# A nanobody against an archaeal ArsR-type helix-turn-helix protein

An isoleucine juts from the target's first helix, a greasy knob just beyond two acidic side chains. The target is an HTH arsR-type domain-containing protein from a Candidatus Bathyarchaeota archaeon, and the binder is a 124-residue nanobody. All structures and outcomes here are computed predictions, with no assay behind them.

Target sequence: MNEDLLIKALASPGRLKILRLLFQEKELNISQVGKKVKLPYKSVNQHLKILKKVGFVEEEKIGRIRIFRVKEENKKCEILRKLFET

Starting nanobody: QVQLQESGGGLVQAGGSLRLSCAASEHTSSRLILGWFRQAPGKEREFVAAIIWDDGKTYYADSVKGRFTISRDNAKRTQYLQMSSLKPEDTAVYYCAALYIYRDGGEERYDLYWGQGTQVTVSS

Numbering runs sequentially along each chain, without an antibody scheme. The knob is target Ile7, covered by nanobody Ile33, Phe47, Ala50 and Tyr59. Beside it, target Glu3 and Asp4 pair with nanobody Arg31 and Lys57. CDR3 reaches a second helix, which carries target Lys75, Lys76, Ile79, Lys82 and Leu83.

Every mutation is in the nanobody. Each variant is made from, and compared with, the best design so far, called the working design.

## CDR3 across the two helices

For this binder, Ile101→His is predicted to hinder binding. Ile101 rests against target Glu3, whereas histidine finds no steady partner. The salt bridges from nanobody Arg31 to target Glu3 and from nanobody Glu108 to target Lys76 also go, as does nanobody Tyr110's hydrogen bond. Although nanobody Leu32 now touches Glu3, the isoleucine may be needed to seat its neighbors.

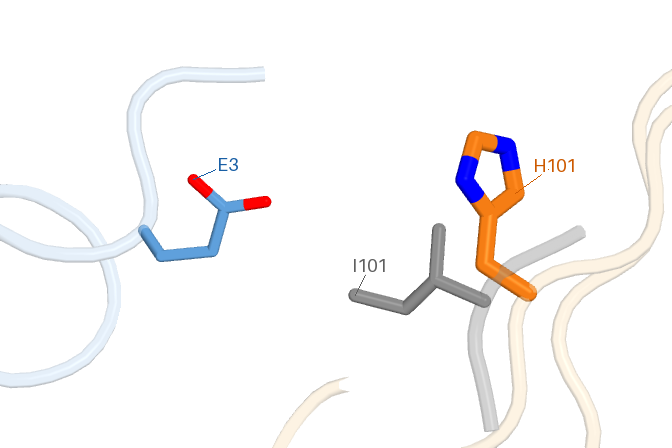
Ile101→His near target Glu3, with the old side chain gray, the new one orange and target residues blue. These views use one predicted model apiece and draw its polar contacts as dashes; the description keeps to bonds found in a majority of the models.

Next is Glu107→Asp/Tyr110→Gln, and the predicted call is sharply reduced binding. Asp107 forms a salt bridge with target Lys75, which glutamate only grazed. Gln110 still touches target Ile79 but loses tyrosine's packing and hydrogen bond with target Lys76. Losing the ring may outweigh the new charge pair, though the two mutations are not separated.

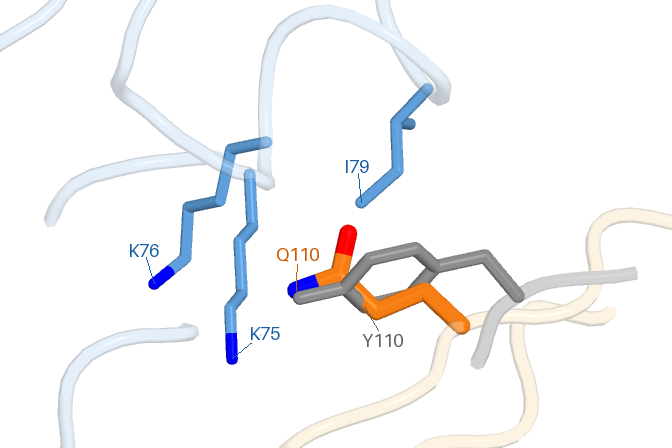
Tyr110→Gln with target Lys75, Lys76 and Ile79.

## Around target Ile7 and its acidic neighbors

My read on Ala50→Pro is a probable large loss in affinity. Ala50, in CDR2, sits against target Ile7, and with proline the model cannot place the nanobody confidently. Proline restricts the backbone and lacks an amide hydrogen, so it may distort the strand supporting this contact.

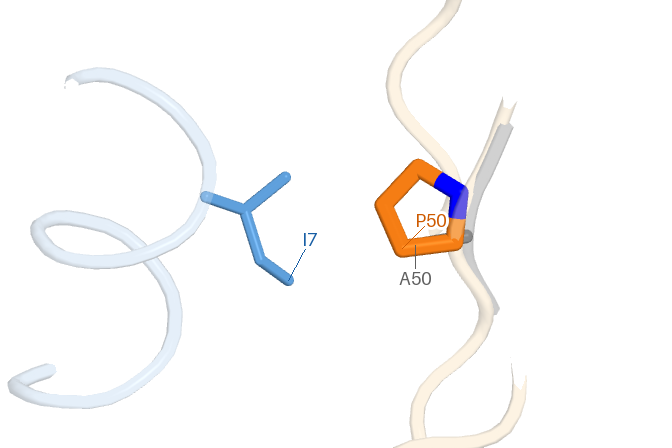
Ala50→Pro beside target Ile7, with the variant laid onto the earlier design's pose.

Ile33→Asn/Tyr110→Phe pushes predicted binding far downward. Ile33, in CDR1, lies against target Glu3 and Ile7, and asparagine puts a polar group in that spot. Phenylalanine lacks the hydroxyl that tyrosine offers target Lys76. No reliable complex emerges, and either change could be responsible.

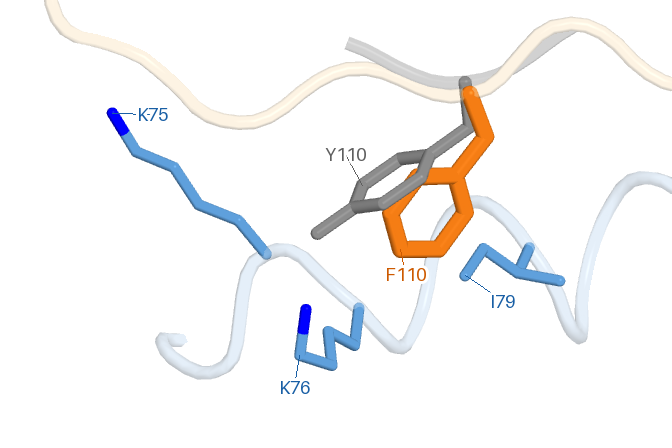
Tyr110→Phe with target Lys75, Lys76 and Ile79, the variant overlaid on the earlier design's pose.

For this nanobody, Tyr59→Met/Tyr110→Gln is expected to hinder binding severely. Tyr59 hydrogen-bonds to target Asp4 and lies across both Asp4 and Ile7. This variant trades an aromatic ring for a flexible chain at each helix, which may explain why its placement becomes uncertain.

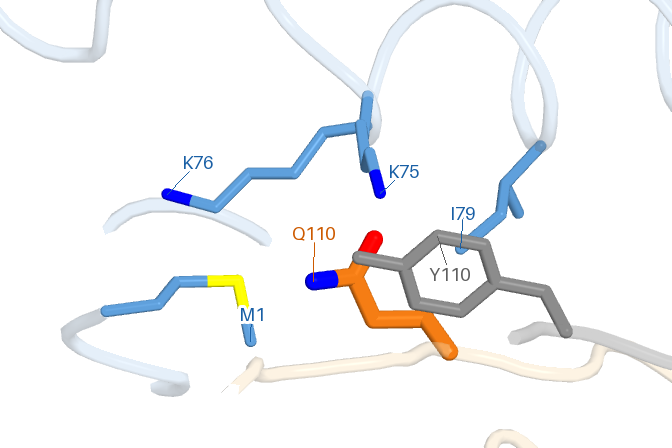
Tyr110→Gln with target Met1, Lys75, Lys76 and Ile79.

With Arg31→Glu/Tyr59→Phe, the prediction is much weaker binding. Glutamate replaces the positive partner of target Glu3 with a like charge, while phenylalanine cannot hydrogen-bond to target Asp4. The model settles on no trustworthy arrangement. Repulsion is a plausible cause, but the charge reversal is not tested alone.

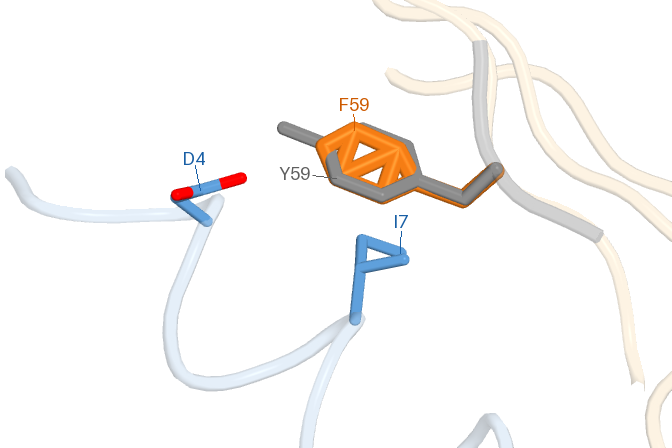
Tyr59→Phe beside target Asp4 and Ile7.

Ile33→Pro/Glu107→Asp probably costs a great deal of affinity, and leaves no dependable pose to inspect. Proline removes the branched side chain covering target Glu3 and Ile7 and may bend the backbone. That seems more disruptive than shortening a residue that hardly reaches target Lys75, though this is only an inference.

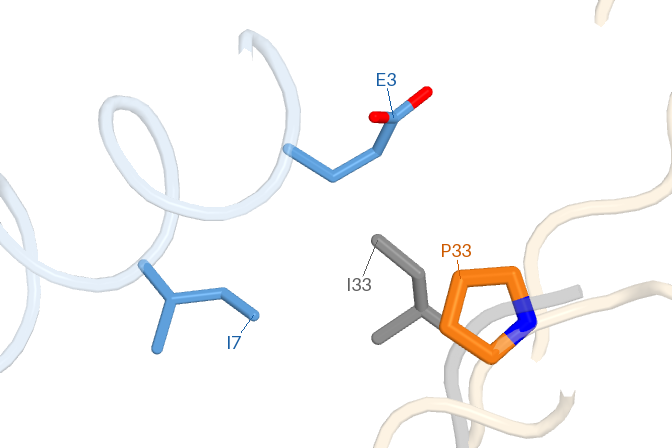
Ile33→Pro near target Glu3 and Ile7, with the variant superposed on the earlier design's pose.

Lys57→His sends computed binding steeply down. Lysine forms a salt bridge with target Asp4, while histidine, shorter and mostly uncharged at neutral pH, makes no lasting contact. Nanobody Phe47 also loses target Leu10, and nanobody Tyr110 loses its hydrogen bond. This single mutation suggests that the charge pair helps position the wider interface.

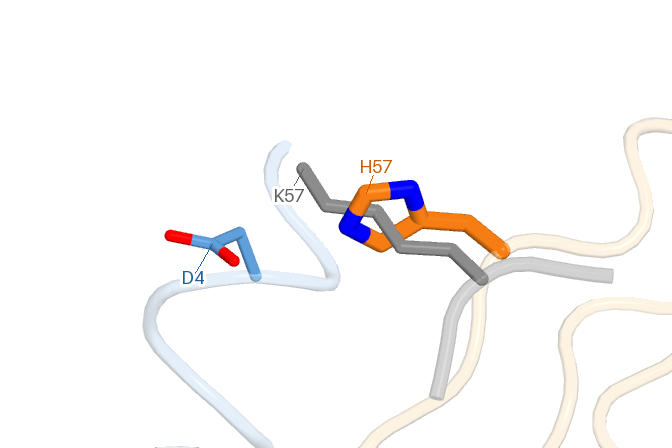
Lys57→His beside target Asp4.

In this design, Tyr59→Ser/Tyr110→Leu is predicted to hinder binding greatly. Serine keeps a hydroxyl but has little of tyrosine's reach toward target Asp4 and Ile7. Leucine is hydrophobic but cannot hydrogen-bond to target Lys76. The docking is too uncertain to show new contacts, and neither mutation can be singled out.

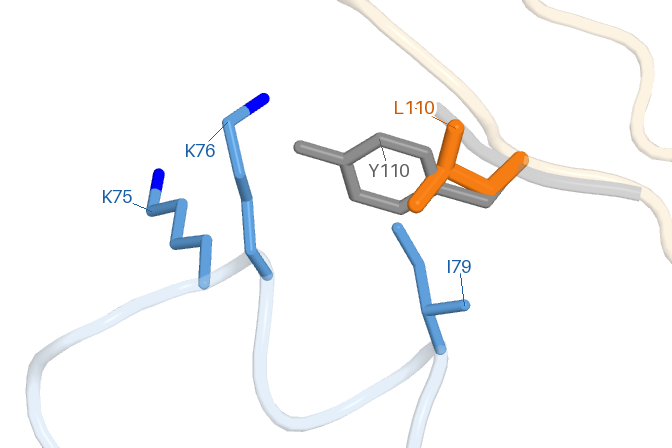
Tyr110→Leu with target Lys75, Lys76 and Ile79, the variant laid onto the earlier design's pose.

## The CDR3 surface, from target Leu83 to Glu3

For Leu112→Thr, the predicted call is a large drop in binding. Leu112 nestles against target Lys82 and Leu83, and with threonine no convincing complex forms. A lysine's long hydrocarbon stem can serve as a hydrophobic surface, and a short, polar side chain probably covers this patch poorly.

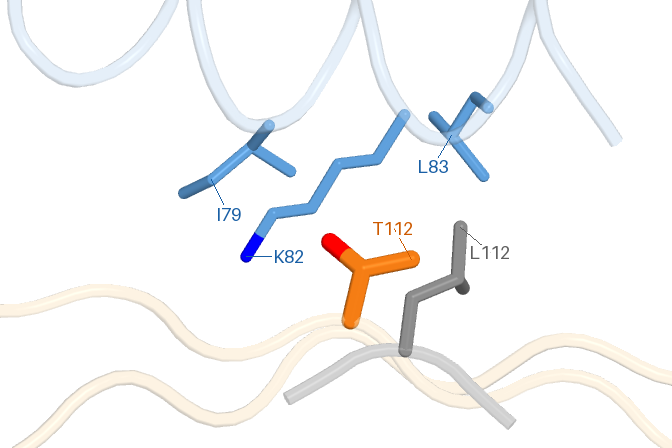
Leu112→Thr with target Ile79, Lys82 and Leu83.

I read Leu112→His as another probable large loss in affinity. Again the nanobody has no well-defined position. Histidine has more bulk than threonine, but its ring nitrogens need polar partners, so size alone seems insufficient against target Lys82 and Leu83.

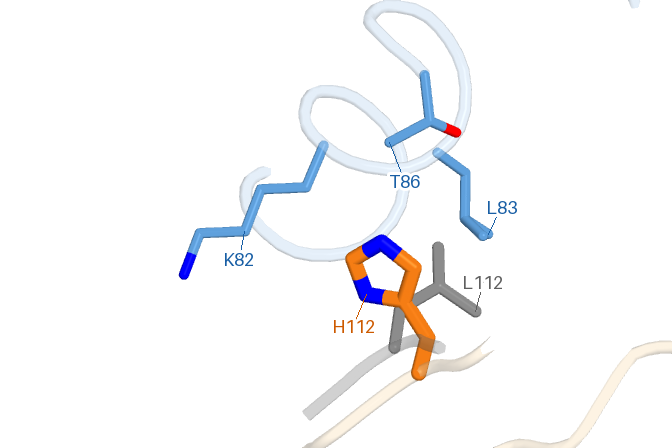
Leu112→His with target Lys82, Leu83 and Thr86.

Tyr59→Phe/Ile101→Ser moves predicted binding downward. Phe59 keeps the packing on target Asp4 and Ile7 and adds Lys8, but has no hydrogen bond. Ser101 loses touch with target Glu3. Nanobody Ile52 and Lys57 gain some packing, yet the same salt bridges and Tyr110 hydrogen bond vanish as with Ile101→His. That echo points toward position 101, without clearing Phe59.

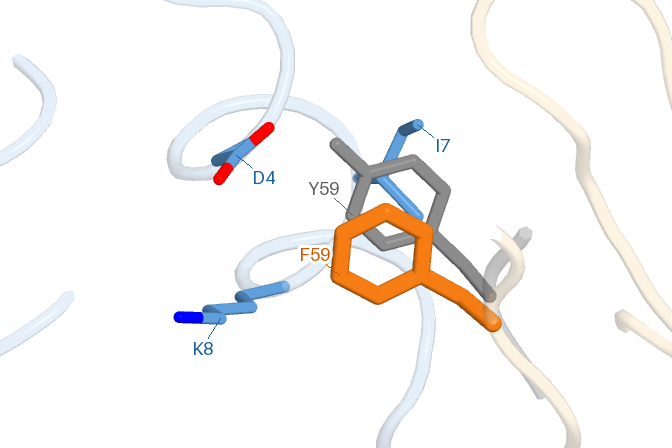
Tyr59→Phe with target Asp4, Ile7 and Lys8.

For this binder, Glu108→Gln/Asp111→Glu is predicted to help binding greatly. Glu108 pairs with target Lys76 but also lies close to the like charge of target Glu3. Neutral Gln108 gives up both interactions and only brushes target Lys75. Position 111 has no steady contact before or after.

Elsewhere, nanobody Arg109 gains a salt bridge to target Glu78, and nanobody Tyr59 and Tyr110 reach target Lys8 and Lys75, respectively. Tyr110's hydrogen bond is lost, along with contacts to target Leu10 and Thr86. Relief of repulsion may let the loop settle better, although neither mutation is tested alone. Both are carried into the new working design.

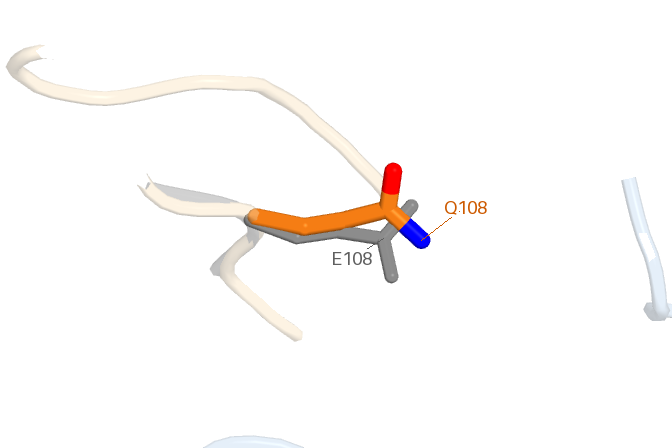
Glu108→Gln, with the old binder laid onto the new pose and no target residue close enough to draw.

Turning to Ile101→Pro/Leu112→Val, the model calls for strongly reduced binding. Proline loses the contact with target Glu3. In the working design Leu112 touches target Ile79 as well as Lys82 and Leu83, but valine reaches only the latter two. Nanobody Tyr110 leaves target Lys75 and Lys76, and nanobody Trp114 loses its hydrogen bond to the Lys82 backbone. New hydrogen bonds to Glu3 and a salt bridge from nanobody Glu111 to Lys82 apparently do not compensate.

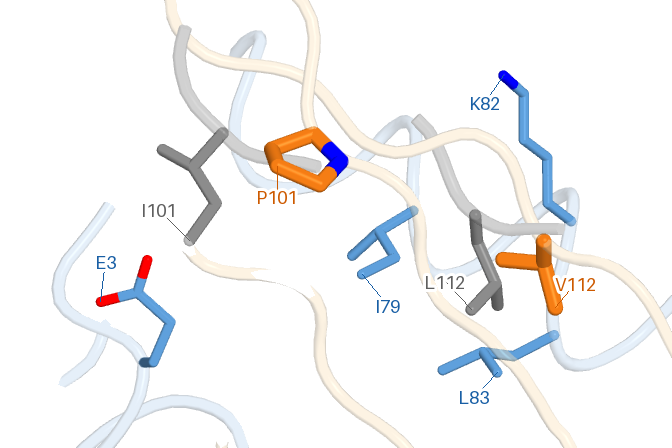
Leu112→Val and Ile101→Pro with target Glu3, Ile79, Lys82 and Leu83.

My reading of Leu112→Phe is a probable gain in affinity. Phenylalanine touches the same target residues as leucine, Ile79, Lys82 and Leu83, so the contacts alone do not explain the gain. A broad nonpolar ring may cover them more fully, which fits the poorer predictions for variants with threonine, histidine or valine here. Phe112 joins the working design.

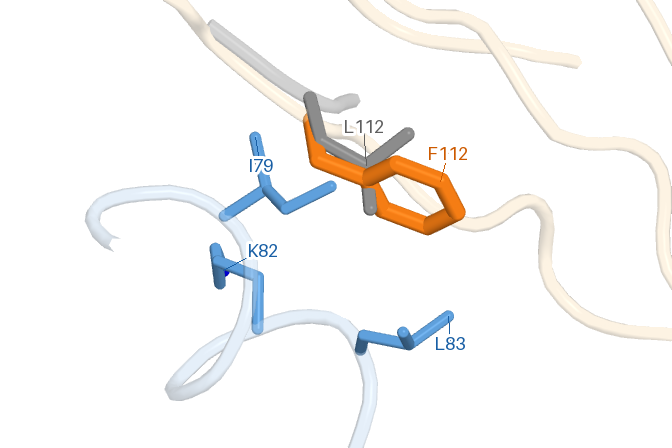
Leu112→Phe against target Ile79, Lys82 and Leu83.

Glu107→Gln leaves predicted binding essentially where it is. In the working design Glu107 forms a salt bridge with target Lys75, which glutamine merely skims. This pair may add little because water competes for both charges. Glu107 stays.

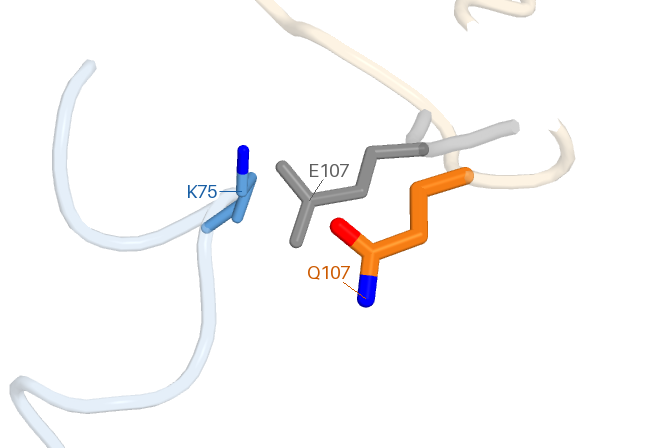
Glu107→Gln beside target Lys75.

## CDR1 against the first helix

For this nanobody, Ile33→Leu is expected to hinder binding severely. Isoleucine fits against target Glu3 and Ile7, whereas its isomer yields no confident placement. Both are hydrophobic, so shape is the likely issue: isoleucine branches next to the backbone and leucine one carbon farther out. The asparagine and proline tried earlier also lack that shape.

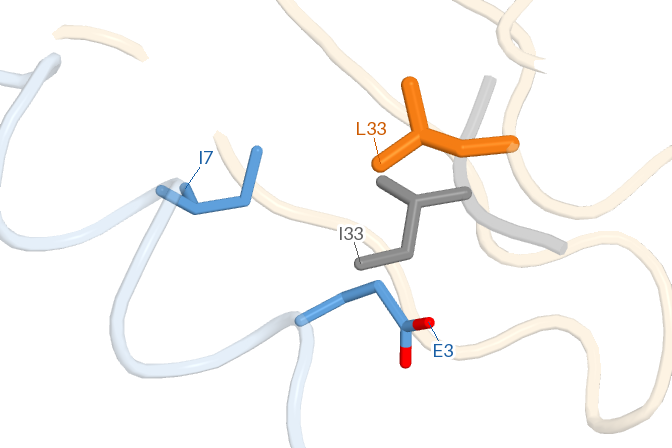
Ile33→Leu beside target Glu3 and Ile7.

## What the target wants from a binder

The best design overall carries Glu108→Gln/Asp111→Glu/Leu112→Phe. It has a confidently modelled interface and is predicted to bind far better than the starting nanobody.

Final nanobody: QVQLQESGGGLVQAGGSLRLSCAASEHTSSRLILGWFRQAPGKEREFVAAIIWDDGKTYYADSVKGRFTISRDNAKRTQYLQMSSLKPEDTAVYYCAALYIYRDGGEQRYEFYWGQGTQVTVSS

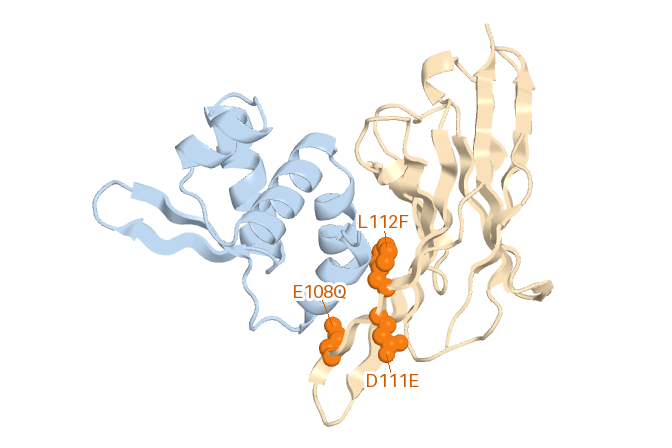
The final complex, with the target pale blue, the binder pale orange and side chains that differ from the start as orange spheres.

On the first helix, the predictions favor closely fitted nonpolar side chains: nanobody Ile33 and Ala50 against target Ile7, and nanobody Ile101 against target Glu3. They also favor positive partners for the acids, most clearly nanobody Lys57 for target Asp4, and probably nanobody Arg31 for Glu3.

On the other helix, they favor a large hydrophobic side chain at nanobody position 112, with phenylalanine the best tried against target Ile79, Lys82 and Leu83. Nanobody Tyr59 and Tyr110 look worth keeping, although each is only changed in combination. The nanobody's framework adds Phe47 at target Ile7, Phe37 and Trp114 at target Leu83, and Glu44 at target Arg20, none of them tested.

The predictions argue against prolines at the contact positions tried, small or polar residues at nanobody position 112, and probably negative charge near target Glu3. Salt bridges need judging individually: the one to target Asp4 appears important, while the one to target Lys75 appears dispensable.